# Tuning a minibinder against an Rrf2 family transcriptional regulator

The target, a bacterial Rrf2 family transcriptional regulator: MFNQTCEYAVRAAIAIARHEAGQYVLARELSRELDLPHQYLAKILQQLAKARILESSRGRLGGFRLARGAAKTRLLDIVAPFEDLRRTDQCVMGQKVCSDATACPMHDFWAAVRKRYHDELEGKTLADFVNFENSRRPA

The starting binder, 78 residues long: SNMSLDELLERIFDLLDEALDIAMDNDDDDDINEVIELWMRYEDLEENGYTREQLEELMEEVEDILDRIKDGDDDDDG

In silico complex, binder last:
Amino acid sequence: MFNQTCEYAVRAAIAIARHEAGQYVLARELSRELDLPHQYLAKILQQLAKARILESSRGRLGGFRLARGAAKTRLLDIVAPFEDLRRTDQCVMGQKVCSDATACPMHDFWAAVRKRYHDELEGKTLADFVNFENSRRPA
Amino acid sequence: SNMSLDELLERIFDLLDEALDIAMDNDDDDDINEVIELWMRYEDLEENGYTREQLEELMEEVEDILDRIKDGDDDDDG
Repeated sequence: MFNQTCEYAVRAAIAIARHEAGQYVLARELSRELDLPHQYLAKILQQLAKARILESSRGRLGGFRLARGAAKTRLLDIVAPFEDLRRTDQCVMGQKVCSDATACPMHDFWAAVRKRYHDELEGKTLADFVNFENSRRPA
Repeated sequence: SNMSLDELLERIFDLLDEALDIAMDNDDDDDINEVIELWMRYEDLEENGYTREQLEELMEEVEDILDRIKDGDDDDDG
């Protein structure tokens, strides 16, 4: 489902969402929190900013923040820059084993799995994840 | 003439940046992880100090990974 880069993009977005609304978070702080090289995380954050999911502030004191707030940022919004979700609309058995119209008895099953996956991504927000984290760690 | 230590460091940065872009574009977690390990070595050397030998060794490893990632699998030719 999630490739590794997408997983870290989701983790980074959640980490940002746990800060006060509107607060810029330094990429260096996030790289320490996620235990990633700065350059890898920076590329992830820049892609999210290019997709307008994050806003960046330039300069040595710069950082990243959510463009629209946690409740308005869908999980789908974070995943889309890192996965071609349109390719999941094709028959996943496009390999030589699955020939055209007759060879894939699993087609309806995989179509249903893909639809549920997309529906979950569309229906969940970063706020759902922040709320989940708060409910699991009582103060 | 040989590159200065600063030029070597800058060259390694550029090669690592390219390798990471390719590995991420290919969505290949094994390649991404290999490049990440080399980025961690780069960052450690930059922070803690380096010798020409250390930079040259790192550059050779980065060039090897970059060539492999660009060609897919060099083992098929060996």

The site centers on the target's helical residues His38, Gln39, Tyr40 and Lys43 and the loop residue Pro37, with Asn3 and Gln4 alongside. The binder meets it with two helices and the loop between them.

All structures here are computed, so every effect on binding is a prediction, not a measurement. Each design makes one mutation in the incumbent, the best binder so far.

## Around the target's Gln39 and Lys43

Does D17L compromise predicted binding relative to the starting binder?

Prediction: Yes, severely. Asp17, on the binder's first helix, forms a salt bridge with the target's Lys43. Leucine has no charge to offer and only grazes the target's Gln39, so the lost ion pair is the likely cause.

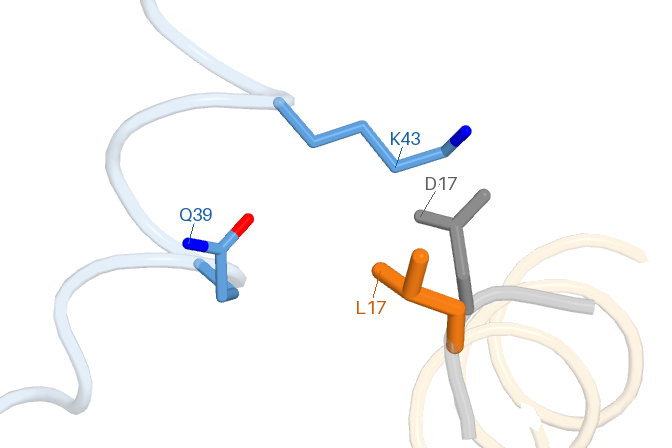
D17L beside the target's Gln39 and Lys43, with the old side chain gray, the new one orange and target residues blue. The close-ups each come from a single predicted structure, whose polar contacts are dashed; a bond that most other predictions lack is treated as absent in the text.

Is W39M expected to gain affinity?

Prediction: Yes, affinity improves. On the second helix, methionine packs against the target's Pro37 and Gln39, as tryptophan did, and the binder's Phe13 gains a backbone hydrogen bond to Gln39. A slimmer, more flexible side chain may let the partners settle together. This design becomes the incumbent.

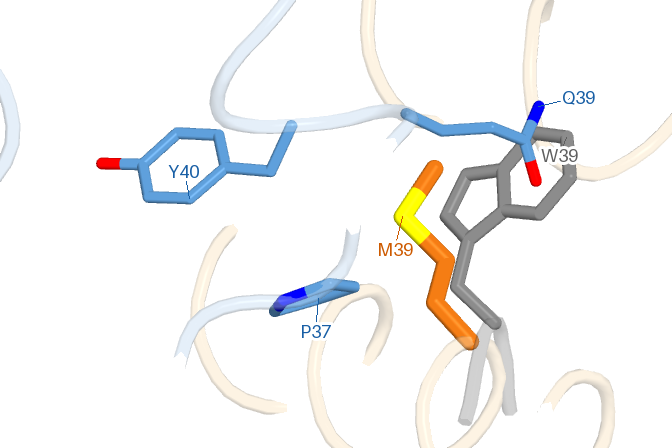
W39M with the target's Pro37, Gln39 and Tyr40.

Would F13L tend to improve or spoil modeled binding?

Prediction: It tends to spoil it. Leucine at this first-helix position still rests against the target's Gln39, but the newly gained backbone hydrogen bond disappears, which may explain the decline.

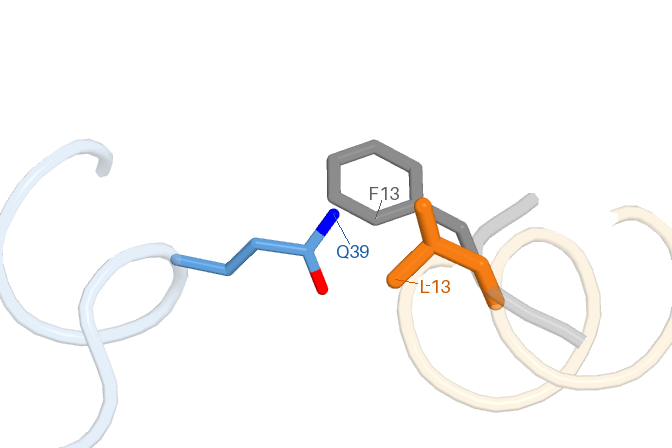
F13L with the target's Gln39.

What happens to predicted binding with D17V?

Prediction: It falls sharply. Valine merely brushes the target's Gln39 and Lys43, and both the salt bridge and the hydrogen bond from the binder's Phe13 are lost. Two different hydrophobic replacements now suggest that position 17 needs its negative charge.

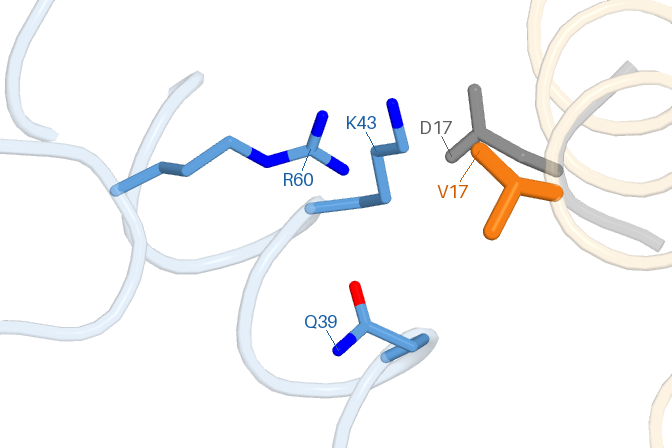
D17V with the target's Gln39, Lys43 and Arg60.

## Packing against the target's Tyr40 and Pro37

Is the L20Y design likely to bind worse?

Prediction: Yes, worse. Like leucine, tyrosine on the first helix lies against the target's Tyr40 and Lys43. The binder's Glu43 gains a hydrogen bond to the backbone of the target's Gln39, but its Asp27 loses one to Asn3, and its Ile32 leaves Tyr40. The bulky ring may be displacing neighboring contacts.

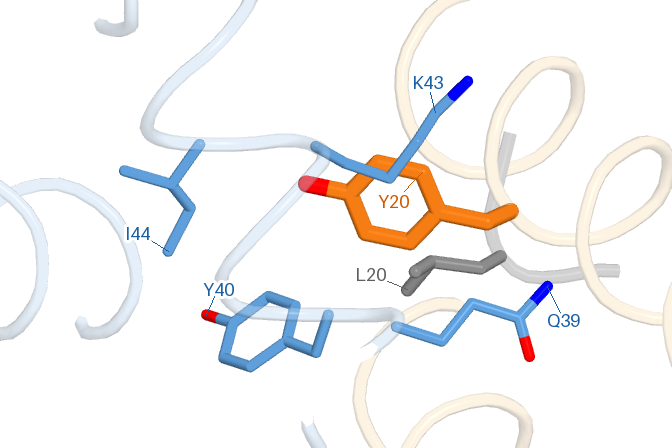
L20Y with the target's Gln39, Tyr40, Lys43 and Ile44.

Does I36V reduce computed affinity?

Prediction: No, affinity seems steady. Valine is one carbon shorter than isoleucine, yet from the second helix it still reaches the target's Pro37 and Tyr40. The incumbent keeps Ile36.

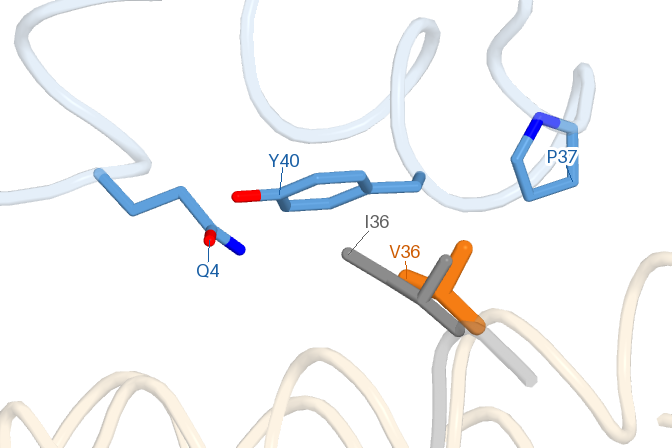
I36V with the target's Gln4, Pro37 and Tyr40.

Does I36L compromise predicted binding relative to the incumbent?

Prediction: No, it roughly matches it. Leucine covers the same two target rings, which apparently accept aliphatic side chains of several shapes. Ile36 stays.

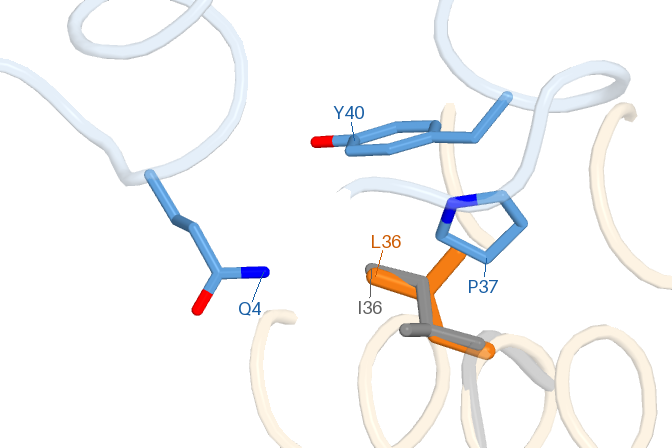
I36L with the target's Gln4, Pro37 and Tyr40.

## Along the first helix and the following loop

Is L16Y expected to raise affinity?

Prediction: No, it greatly reduces it. The binder's Leu16 makes only glancing contact with the target's Gln39, and so does tyrosine, leaving the drop unexplained by contacts. The ring might fit poorly within the binder itself.

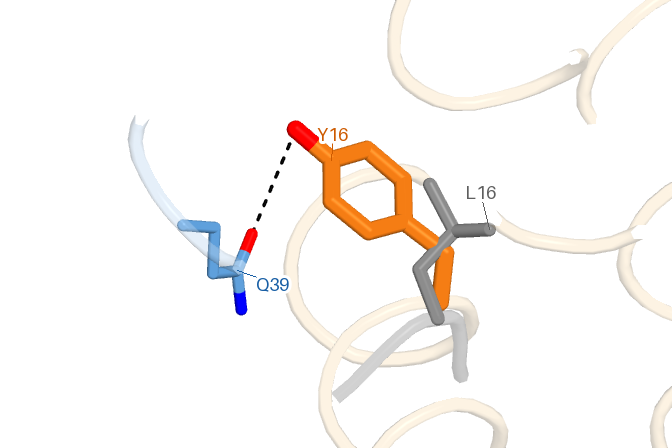
L16Y with the target's Gln39.

Would D21E help or harm modeled binding?

Prediction: It seems to do neither. The binder's Asp21 forms a second salt bridge with the target's Lys43. The longer glutamate keeps the charge but hardly reaches the lysine, so this bridge looks dispensable, at least while an acid remains nearby. Asp21 stays.

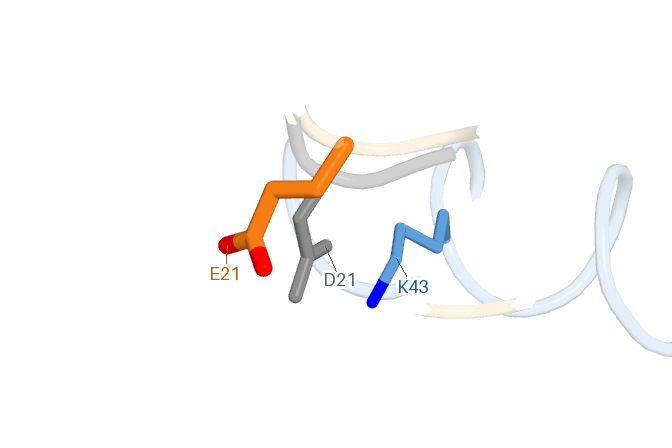
D21E with the target's Lys43.

What becomes of predicted binding with D27Q?

Prediction: It stays about level. In the incumbent, the loop residue Asp27 hydrogen-bonds to the target's Asn3 and pairs with its Arg87. Neutral glutamine gives up both and only skims the target's Phe82, Glu83, Asp84 and Arg87. These polar links may add little, perhaps because water competes for them. Asp27 is kept.

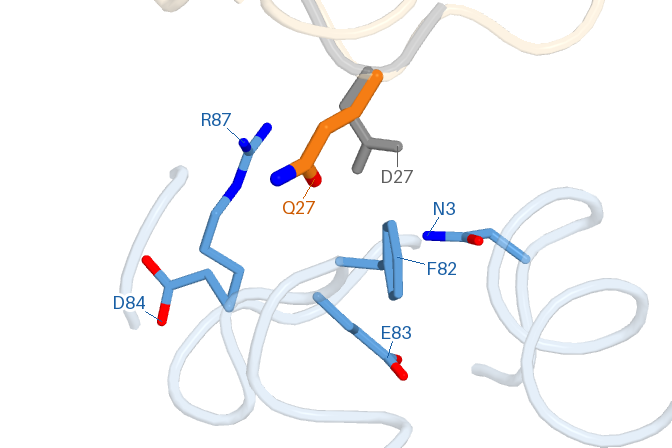
D27Q with the target's Asn3, Phe82, Glu83, Asp84 and Arg87.

Is the L20I design likely to bind worse?

Prediction: No, better. Isoleucine packs against the target's Tyr40 and Lys43 just as leucine did, so the contacts alone do not explain the gain. Its branching may fit the aromatic ring and the lysine's hydrocarbon stem more snugly, without tyrosine's bulk. The new incumbent carries both W39M and L20I.

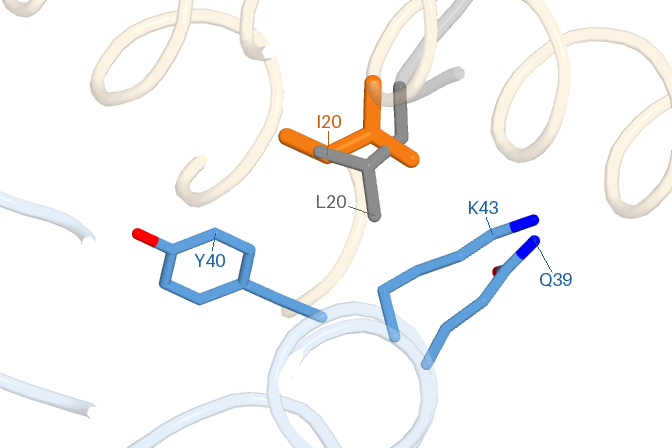
L20I with the target's Gln39, Tyr40 and Lys43.

Does F13Y reduce computed affinity?

Prediction: No, it seems to hold. Tyrosine preserves both the packing and the backbone hydrogen bond with the target's Gln39, and its hydroxyl brings no evident benefit. Phe13 remains.

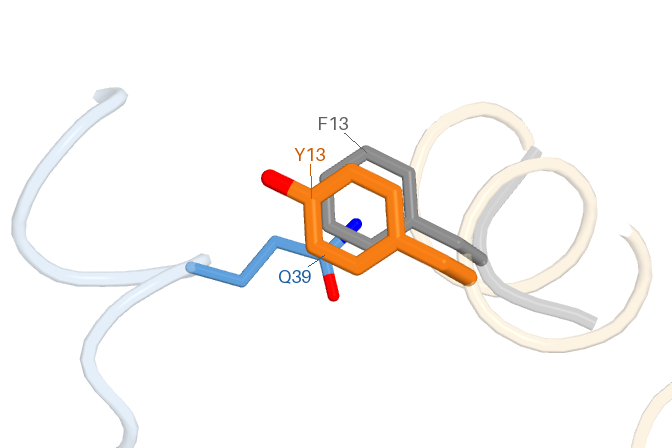
F13Y with the target's Gln39.

## The binder's tail

Does D76L weaken predicted binding relative to the incumbent?

Prediction: No, the two are comparable. Position 76 lies in the binder's acidic C-terminal tail, where neither aspartate nor leucine makes lasting contact with the target. The mutation is not carried forward.

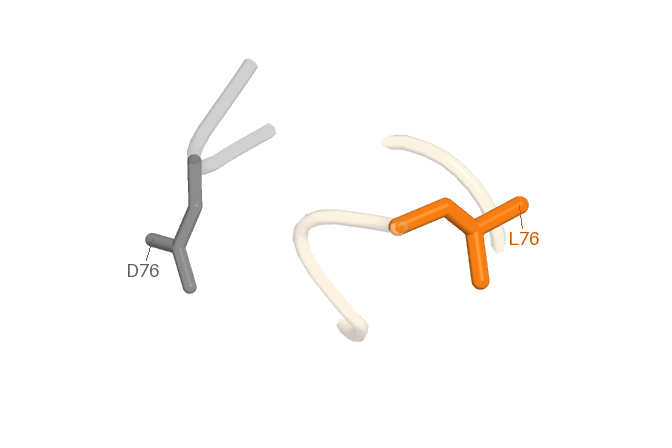
D76L, with the old binder laid onto the new pose and no target residue close enough to draw.

## The first helix's target-facing side

Is L16Q expected to gain affinity?

Prediction: No, affinity is essentially unchanged. Glutamine turns leucine's light touch on the target's Gln39 into a hydrogen bond, but the cost of shedding water may cancel the benefit. Position 16 thus tolerates a flexible polar side chain far better than tyrosine's ring. Leu16 stays.

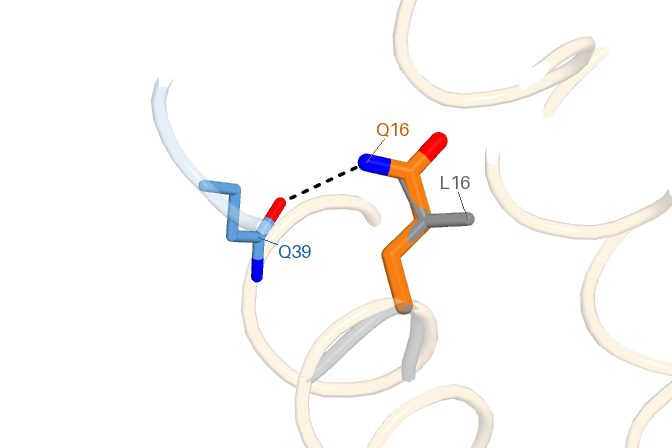
L16Q with the target's Gln39.

Would M24H tend to improve or spoil modeled binding?

Prediction: It tends to spoil it. The binder's Met24 lies against the target's Tyr40 and Lys43, whereas histidine contacts Thr5 instead. Elsewhere, the binder's Asp27 stops packing on the target's Asn3, its Ile36 picks up Tyr8, and its Glu43 gains a hydrogen bond to the Gln39 backbone. These additions apparently cannot replace methionine's flexible, nonpolar cover.

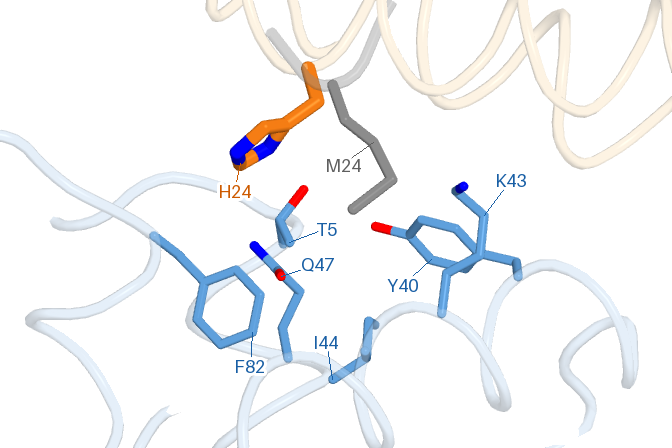
M24H with the target's Thr5, Tyr40, Lys43, Ile44, Gln47 and Phe82.

What happens to predicted binding with D21F?

Prediction: It decreases. Phenylalanine abandons the salt bridge to the target's Lys43 and finds no stable contact in its place. Since glutamate was tolerated without that bridge, the penalty probably comes from removing the nearby charge or exposing a greasy ring.

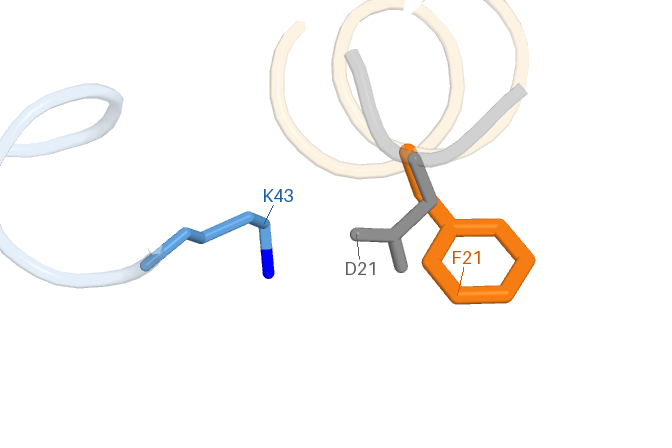
D21F with the target's Lys43.

Is the F13I design likely to bind worse?

Prediction: No, about equally. Isoleucine loses the packing against the target's Gln39 but keeps the backbone hydrogen bond. Leucine did the reverse and fared worse, suggesting that the bond matters more than an aromatic ring. Phe13 is retained.

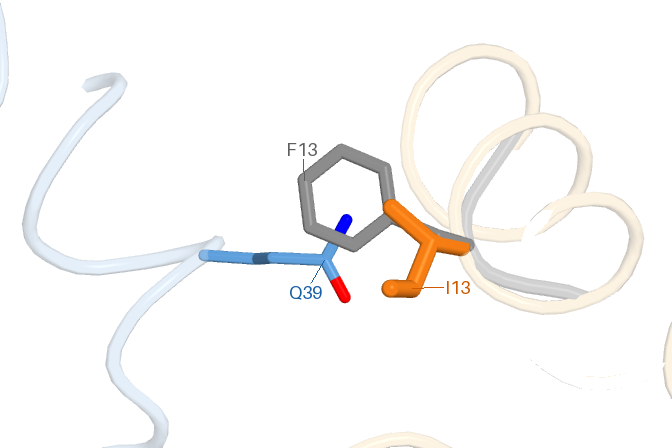
F13I with the target's Gln39.

## What this target wants

The best design combines W39M and L20I. It is predicted to bind better than the starting binder, and its interface is modeled with confidence.

Its sequence: SNMSLDELLERIFDLLDEAIDIAMDNDDDDDINEVIELMMRYEDLEENGYTREQLEELMEEVEDILDRIKDGDDDDDG

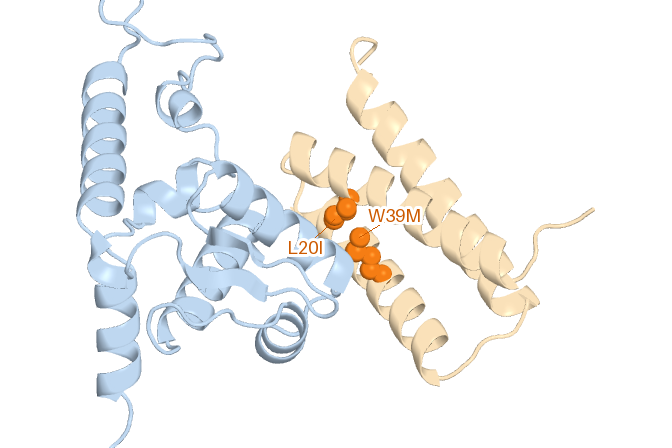
The final complex, with the target pale blue, the binder pale orange and the side chains that differ from the start as orange spheres.

Above all, the predictions favor an aspartate at binder position 17, paired with the target's Lys43, supported by an acid of either length at 21. Around the target's Tyr40 and Pro37 they favor nonpolar, nonaromatic side chains: isoleucine at 20, methionine at 24 and 39, and isoleucine, leucine or valine at 36. At 13, phenylalanine, tyrosine and isoleucine all serve, and all preserve the backbone hydrogen bond to the target's Gln39.

The binder's Asp29 and Asn33 also hydrogen-bond to the target's Gln4, its Ile32 packs on Tyr40, and its Met40 and Glu43 meet Pro37. None of these was mutated, so their importance is untested. Positions 27 and 76 each tolerate the one substitution tried.

The predictions argue most strongly against hydrophobic replacements at 17 and tyrosine at 16, and also against leucine at 13, tyrosine at 20, phenylalanine at 21 and histidine at 24.